Designing a minibinder against a DUF4387 protein

A phenylalanine stands on one of the target's strands, offering its flat aromatic ring amid a mix of nonpolar and charged neighbours. The target is a DUF4387 domain-containing protein from Bacillota, and the binder is a helical minibinder of 89 residues. All the complexes here are computer models, and every binding outcome is predicted from them, not measured.

Target sequence: MRLMDYAEVIRSKNASPFITTLDIFFSDGEKYQTVRDSEAITPQAIAELYKIPLEDVLGIWFVDECLGIKISFLKPVPSDDPTCADLYGAQQSSPLFELNID

Starting binder: SDYKEIEILFKLLRKELRKKRAQLRRLEAKLNGGDEELRAEIERTQELIRSTERQRREVIREFRENGGDKEARKRIIKRLRYLIFDLVN

Backbone model:
């Protein structure tokens, strides 16, 4: 099953001009725990998914009490860069939708 | 129960706000006047704290007024989780 099949909300935020934060929220503790315990969400998986160096993945926080996962990474292209025009149509969170969860 | 979960979440929100205020003081102690990135980070952190404190007061008010209603308690739990989550990093 894919991450989008478990998550209630998958969204992105610009924490700064250079940092993207991805938020994943679950409505159900079993769904959250299934995703957390699958170990599918790792710095390596994020780096591959977003085509960035591993060291640019700044952190992944599993917040059990909130049934949420926070991911932060350095943007490959700053949001104010004119060359990003073709990428504005894609949500920064969309690569997460189809991430496989065992 | 919803009531116990709400109590736990209010306590956690207070704890995370204390941590964020401590982070703000550490950032302010580093400021020497010429660092625009640090100044911007301080301003973002200040606004996050102010917005979170305002929303916390709104949730307290909603709980006092509507906390006997089950659907209101579900909304309150969800709002508290979002507020806490936005403080974590």
């Amino acid at each position: 099953m894919r991450l989008m099949d478990y998550a209630e909300v998958i969204r992105s935020k610009n924490a700064s001009p250079f940092i993207t934060t991805l938020d994943i929220f679950f409505s159900d503790g079993e769904k959250y725990q299934t995703v957390r315990d699958s170990e599918a969400i790792t710095p390596q998986a994020i780096a591959e998914l977003y085509k960035i160096p591993l060291e640019d993945v700044l952190g992944i926080w599993f917040v059990d009490e909130c049934l949420g996962i926070k991911i932060s990474f350095l943007k490959p292209v700053p949001s104010d860069d004119p060359t990003c025009a073709d990428l504005y149509g894609a949500q920064q969170s969309s690569p997460l939708f189809e991430l496989n969860i065992d | 129960s919803d009531y116990k979960e709400i109590e736990i979440l209010f306590k956690l929100l207070r704890k995370e706000l204390r941590k964020k205020r401590a982070q703000l003081r550490r950032l302010e102690a580093k400021l020497n006047g010429g660092d625009e990135e640090l100044r911007a980070e301080i301003e973002r952190t200040q606004e996050l704290i102010r917005s979170t404190e305002r929303q916390r007061r709104e949730v307290i008010r909603e709980f006092r007024e509507n906390g006997g209603d089950k659907e209101a308690r579900k909304r309150i739990i969800k709002r508290l989780r979002y507020l806490i989550f936005d403080l974590v990093n």

The starting binder meets the target mainly through its third helix. Binder Phe85 lies among target Asp23, Phe25, Val63, Cys66, Gly68, Ile69 and Lys70, while binder Tyr82, one turn earlier, also rests on target Phe25. Each mutant is made from the working design, meaning the best binder so far, and replacements always refer to binder positions.

1. If you try Leu12Arg/Tyr82Val/Phe85Tyr, what outcome for binding do you anticipate? A large predicted decline, with no reliable placement on the target. Beforehand, binder Leu12 touches target Glu65, and both aromatic residues touch target Phe25. Valine removes one ring and tyrosine adds a hydroxyl to the other, which may suit a snug site poorly, but the three effects cannot be separated.

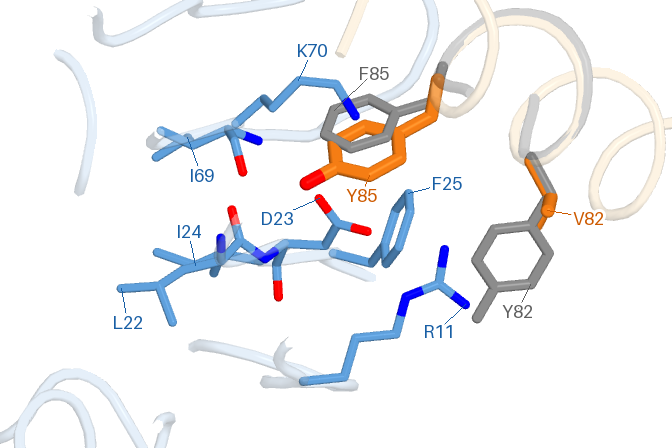
Phe85Tyr/Tyr82Val is overlaid on the earlier pose near target Asp23, Phe25 and Lys70, with old side chains gray, new ones orange and target residues blue. Dashes in these pictures mark polar contacts in a single prediction; the text counts only contacts that most of the models share.

2. Does the Asp86Leu mutant lose grip on the target? Yes, its predicted grip loosens greatly, and no dependable pose remains. Binder Asp86, on the third helix, forms salt bridges with target Arg11 and Lys13, though it also sits near the like charge of target Asp23. Leucine removes both attraction and repulsion, so the result suggests that the salt bridges matter more.

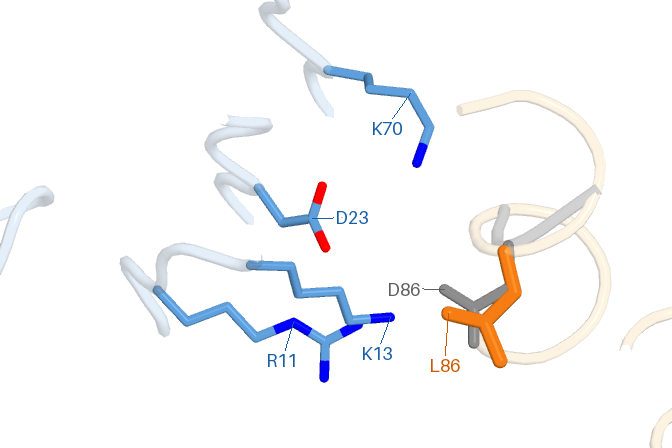
Asp86Leu is overlaid on the earlier pose beside target Arg11, Lys13, Asp23 and Lys70.

3. Compared with the working design, does Arg81Val/Phe85Val/Asp86Tyr improve binding? No, predicted binding declines sharply, and the pose becomes uncertain. The mutant gives up binder Arg81, which lies against target Cys66 and Leu67, along with the ring at 85 and the charge at 86. Losing that charge could be enough, as mutant 2 suggests, and the short valines may also leave gaps.

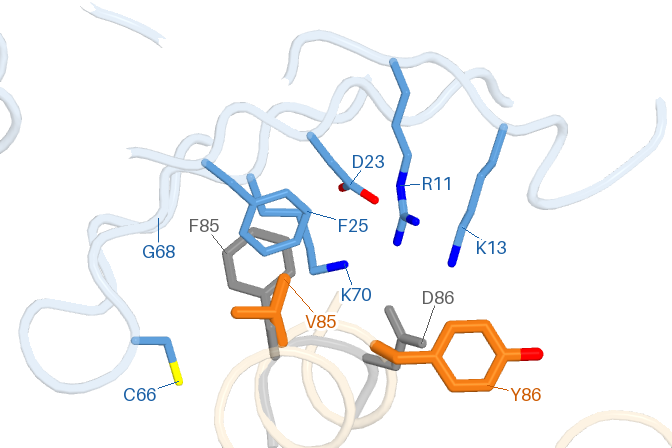
Phe85Val/Asp86Tyr is superimposed on the earlier pose near target Arg11, Lys13, Phe25 and Cys66.

4. Will Phe85His let the binder engage the target more strongly? No, less strongly, according to the prediction. The binder adopts a different pose, in which His85 has no lasting contact with the target. Histidine is still a flat ring but is much more polar, which probably suits the surface around target Phe25 and Val63 poorly.

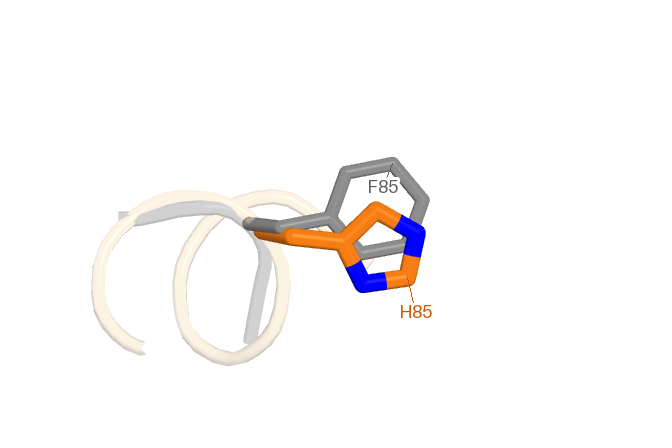
Phe85His is shown with the old binder laid onto the new pose, and no target residue near enough to draw.

5. What happens to binding when the binder carries Asn32Arg/Phe85Leu? Binding is predicted to improve greatly, and this becomes the working design. Binder position 32, in a loop, makes no persistent contact before or after. Leu85 keeps most of the ring's partners, dropping target Cys66 and Ile69, and binder residues 85, 86 and 88 gain backbone hydrogen bonds to target Lys70. A smaller nonpolar side chain may let the helix settle better, although neither replacement is tested alone.

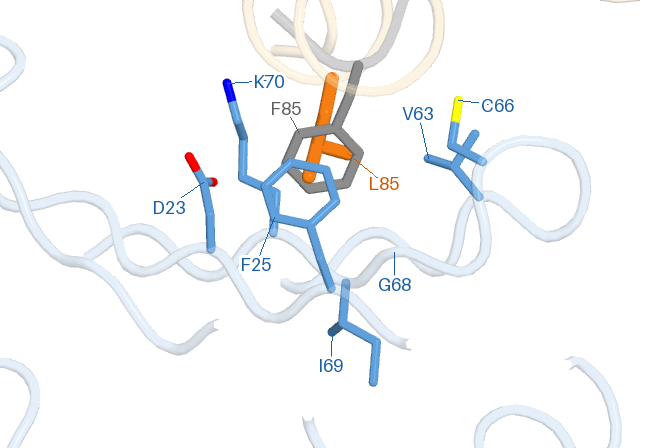
Phe85Leu is shown among target Asp23, Phe25, Val63, Gly68 and Lys70.

6. If you try Leu85Met, what do you anticipate? A predicted improvement, so Met85 joins the working design. It gives up target Asp23 but reaches Cys66 and Ile69, and keeps its backbone hydrogen bond to target Lys70, while those from binder Asp86 and Val88 disappear. The flexible, unbranched methionine seems to fit this spot well enough to outweigh the lost bonds.

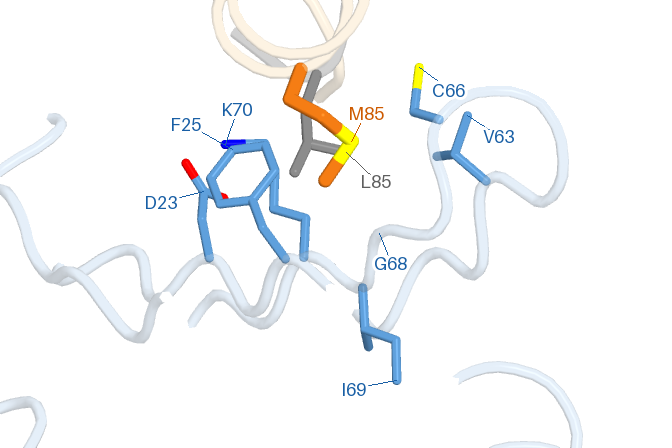
Leu85Met is shown among target Phe25, Val63, Cys66, Ile69 and Lys70.

7. Does the Tyr82Phe mutant lose grip on the target? No, its predicted grip stays about the same, and the working design keeps tyrosine. Either ring rests against target Phe25. The two differ only by a hydroxyl, which therefore appears to contribute little.

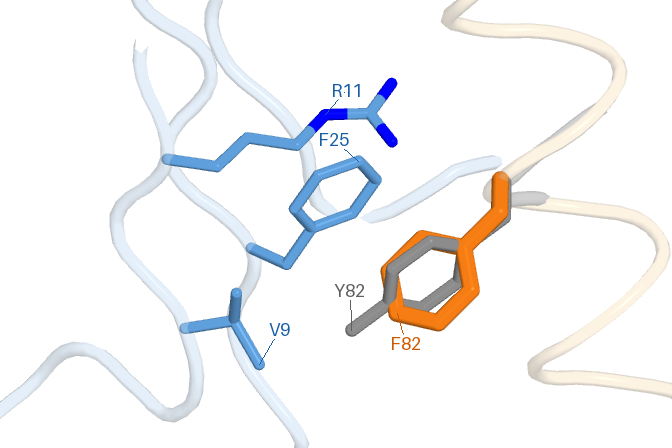
Tyr82Phe is shown beside target Val9, Arg11 and Phe25.

8. Against the working design, does Lys78Ser/Asp86Phe/Val88Trp bind better? No, computed binding falls steeply. On the third helix, Ser78 loses the salt bridge to target Glu8, and Phe86 merely leans on target Arg11 where aspartate pairs with two positive charges. In the binder's tail, Trp88 keeps target Trp61 and Lys70 but loses Val63. Binder Leu9 and Asn89 also part from target Glu65 and Trp61, respectively. Lost charge pairing and added bulk may both contribute.

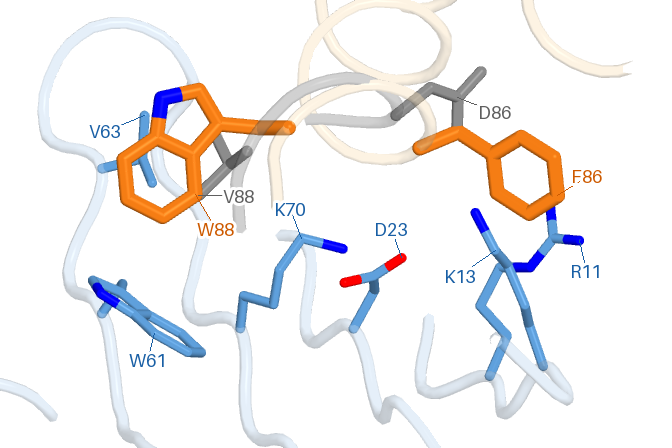
Val88Trp/Asp86Phe is shown with target Arg11, Lys13, Trp61, Val63 and Lys70.

9. Will Ala40Gly/Lys78Trp/Arg81Lys make the binder engage more strongly? No, about as strongly in the model, so nothing is carried forward. Trp78 trades a salt bridge for packing against target Glu8, Val9, Phe25 and Ser27. Lys81 keeps target Cys66 but lacks arginine's contact with Leu67 and its hydrogen bond to the Glu65 backbone. Binder Val88 regains its backbone bond to target Lys70, while position 40, on the second helix, has no stable contact either way. Gains and losses may cancel.

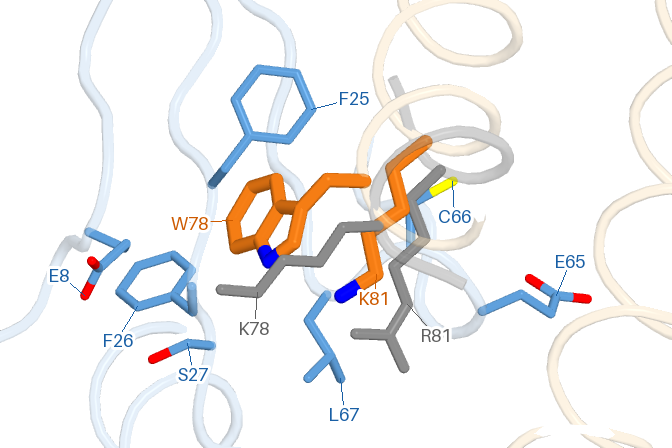
Arg81Lys/Lys78Trp is shown with target Glu8, Phe25, Ser27, Cys66 and Leu67.

10. What happens to binding with Asn89Gln? It is expected to stay level, and the working design is unchanged. Both amides, at the binder's last position, touch target Trp61. Glutamine adds a backbone hydrogen bond to that residue, but such a bond may be worth little at a chain end, where motion and water tend to compete.

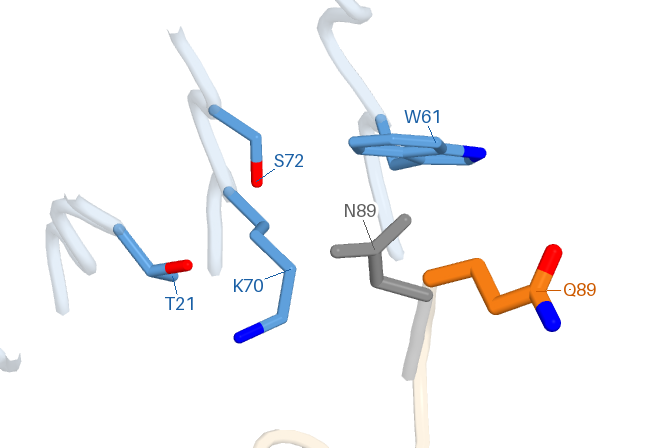
Asn89Gln is shown near target Thr21, Trp61, Lys70 and Ser72.

11. What outcome do you anticipate from Val88Lys? A large decline in predicted binding. Binder Val88 nestles against target Trp61, Val63 and Lys70, whereas lysine finds no lasting partner. The pose shifts, and binder Leu9 leaves target Glu65. A long, positive side chain is probably unwelcome on a nonpolar patch that already has a lysine beside it.

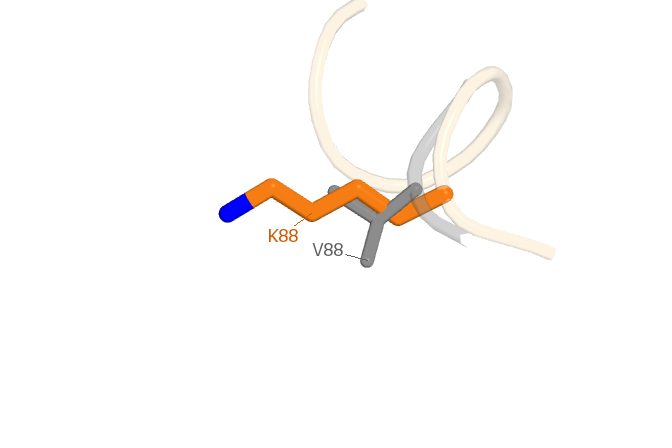
Val88Lys is shown with the old binder laid onto the new pose, and no target residue within drawing range.

12. Does the Leu12Asp/Ile84Phe/Val88Leu mutant lose grip? Yes, its modelled grip loosens greatly. Asp12, on the first helix, only grazes target Glu65, which may repel it. Phe84 adds target Val63 to isoleucine's contact with Cys66, but Leu88 loses target Trp61. Binder Leu9 and Asn89 lose their contacts too. Charge repulsion and crowding by the larger side chains are both plausible causes.

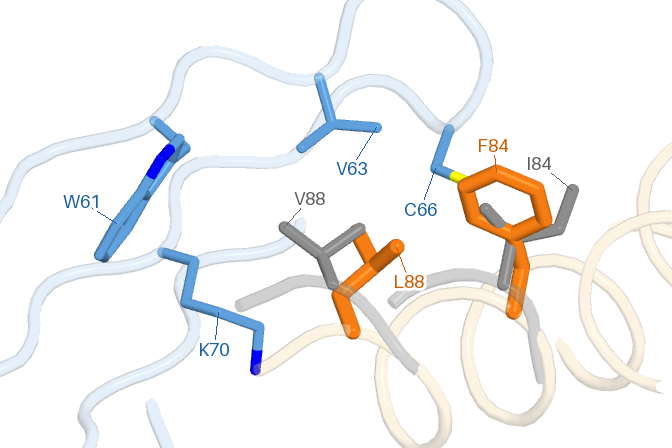
Val88Leu/Ile84Phe is shown against target Trp61, Val63, Cys66 and Lys70.

13. Compared with the working design, does Leu9Lys/Tyr82Thr/Asp86Glu improve binding? No, predicted binding is far poorer, with no trustworthy pose. The original residues meet target Glu65, Phe25 and the Arg11 and Lys13 pair, respectively. Threonine lacks a ring, and glutamate keeps the charge but carries it farther out. With three replacements together, whether glutamate alone is tolerated remains open.

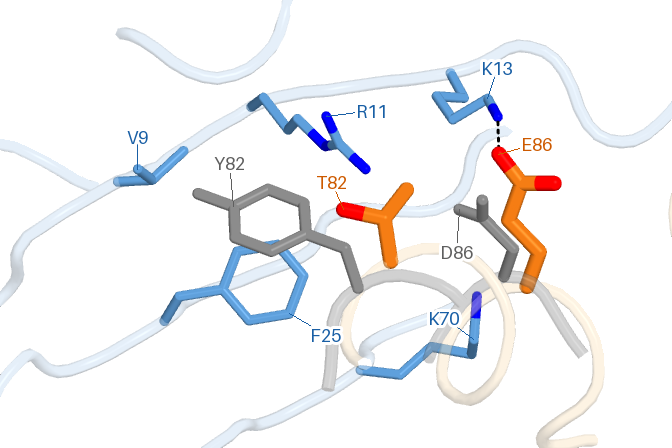
Asp86Glu/Tyr82Thr is shown near target Arg11, Lys13, Phe25 and Lys70.

14. Will Glu37Asn/Tyr82Ser let the binder engage more strongly? No, much less strongly by prediction, and the binder cannot be placed with confidence. Binder Glu37, on the second helix, only brushes target Phe18, while Tyr82 lies against target Phe25. Shrinking that ring to a small polar serine is a plausible cause, though this mutant does not isolate it.

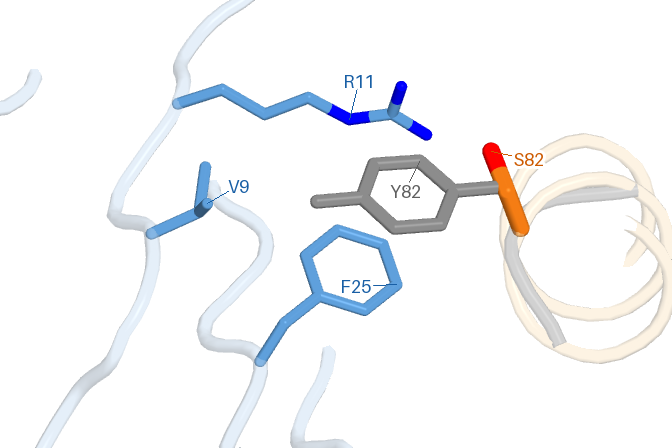
Tyr82Ser is overlaid on the earlier pose beside target Val9, Arg11 and Phe25.

15. What happens when the binder carries Lys78Trp/Tyr82Phe/Asn89Gly? Binding is predicted to improve, and all three enter the working design. Trp78 exchanges the salt bridge for packing on target Glu8, Phe25 and Ser27, Phe82 stays on Phe25, and Gly89 nearly lets go of target Trp61. Binder Arg81 gains contact with target Phe25 and a hydrogen bond to the Phe26 backbone, while binder Ile8 reaches target Glu65. Fuller coverage of Phe25 may explain the gain, but it belongs to the combination, since Trp78 and Phe82 each appear earlier in mutants that stay level.

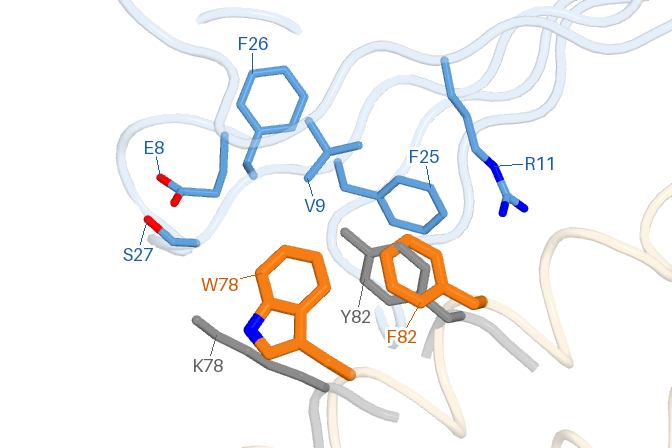
Lys78Trp/Tyr82Phe is shown with target Glu8, Phe25, Phe26 and Ser27.

16. If you try Ile8Tyr/Leu12His, what do you anticipate? A predicted decline. Both new rings on the first helix still touch target Glu65, but binder Leu9 no longer does. Binder Trp78 loses target Ser27, and Met85 swaps target Cys66 for Asp23. The bulkier, more polar pair may nudge the rest of the interface out of its fit.

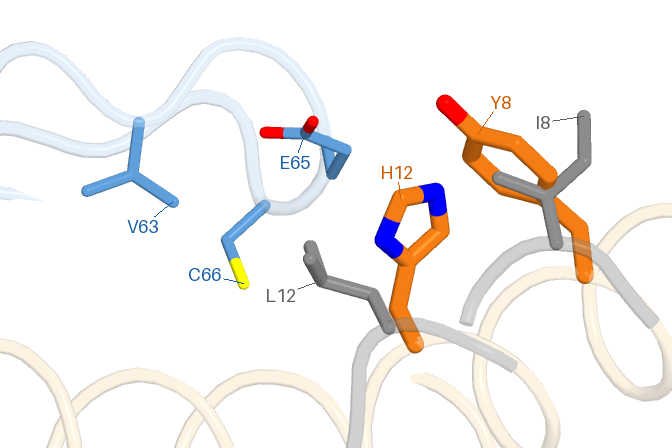
Leu12His/Ile8Tyr is shown near target Val63, Glu65 and Cys66.

17. Does the Leu9Tyr/Trp78Thr mutant lose grip on the target? Yes, its computed grip is much looser. Thr78 holds none of tryptophan's contacts, Tyr9 meets target Cys66 instead of Glu65, and binder Ile8 also leaves Glu65. Binder Arg81 gains a salt bridge to target Glu8 and a hydrogen bond to the Cys66 backbone, but stops packing against Cys66 and Leu67. The new polar links apparently do not repay the packing lost on both helices.

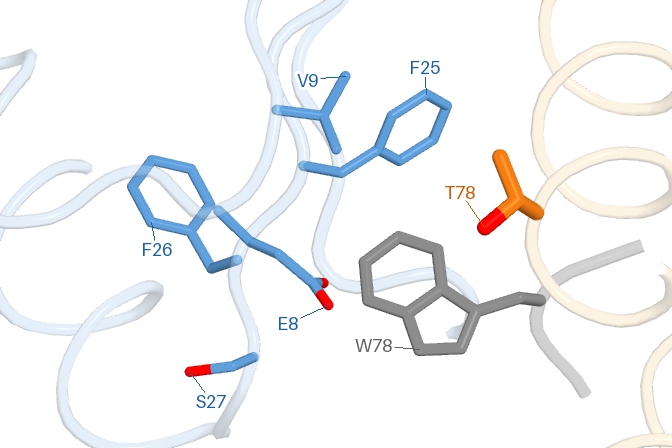
Trp78Thr is shown beside target Glu8, Val9, Phe25 and Ser27.

18. Set against the working design, does Ile8Arg/Phe82Val bind better? No, predicted binding declines. Arg8 loses isoleucine's hold on target Glu65. Val82 still touches target Phe25, but binder Trp78 slips off target Glu8 and Ser27, and Arg81 off Leu67. New hydrogen bonds link binder Arg81 and Asp86 to target Cys66 and Lys70, and Met85 picks up target Asp23, without making up the difference. The ring at 82 may help seat its neighbours, though Arg8 could share the blame.

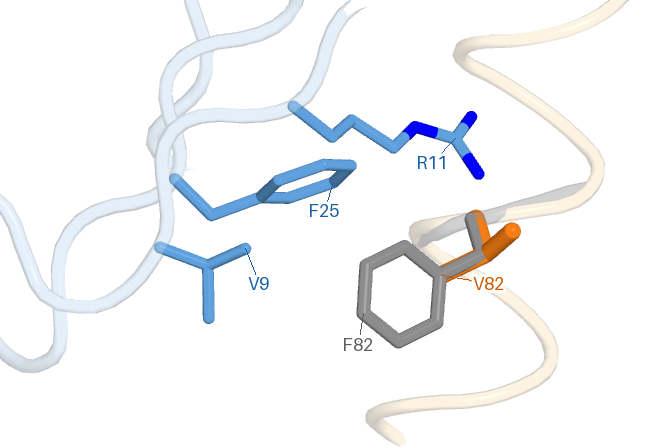
Phe82Val is shown beside target Val9, Arg11 and Phe25.

The best design overall is mutant 15, which carries Asn32Arg/Lys78Trp/Tyr82Phe/Phe85Met/Asn89Gly relative to the start. It is predicted to bind far better than the starting binder, and its interface is modelled with confidence.

Final binder: SDYKEIEILFKLLRKELRKKRAQLRRLEAKLRGGDEELRAEIERTQELIRSTERQRREVIREFRENGGDKEARKRIIWRLRFLIMDLVG

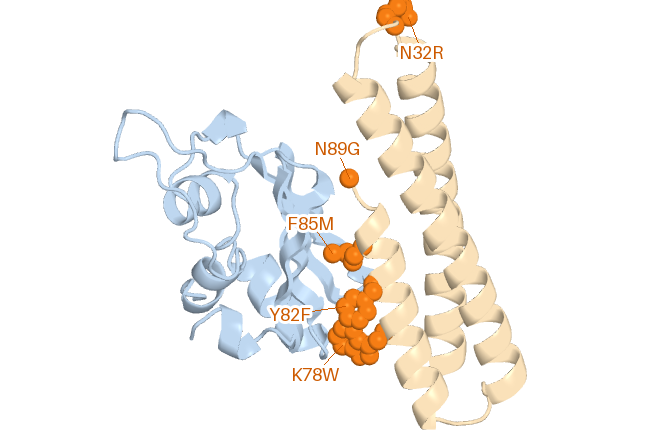
The whole final complex is shown with the target pale blue, the binder pale orange and the side chains that differ from the start as orange spheres.

What does this target want from a binder? The predictions favor an interface carried by the third helix and its tail. Binder position 85 prefers a flexible nonpolar side chain between target Phe25 and Val63, with methionine ahead of leucine. Aspartate at 86 pairs with target Arg11 and Lys13, and a compact valine at 88 fits against target Trp61, Val63 and Lys70. Single replacements argue against histidine at 85, leucine at 86 and lysine at 88.

Around target Phe25, the predictions favor binder Trp78, Arg81 and an aromatic ring at 82, whose hydroxyl is dispensable. Binder Ile84 covers target Cys66, Ile8, Leu9 and Leu12 gather on target Glu65, and Arg44 touches target Ser16. Small side chains at 78 or 82, larger ones at 88, and charged or aromatic ones at 8, 9 or 12 look best avoided, although that evidence comes mostly from mutants with several replacements at once.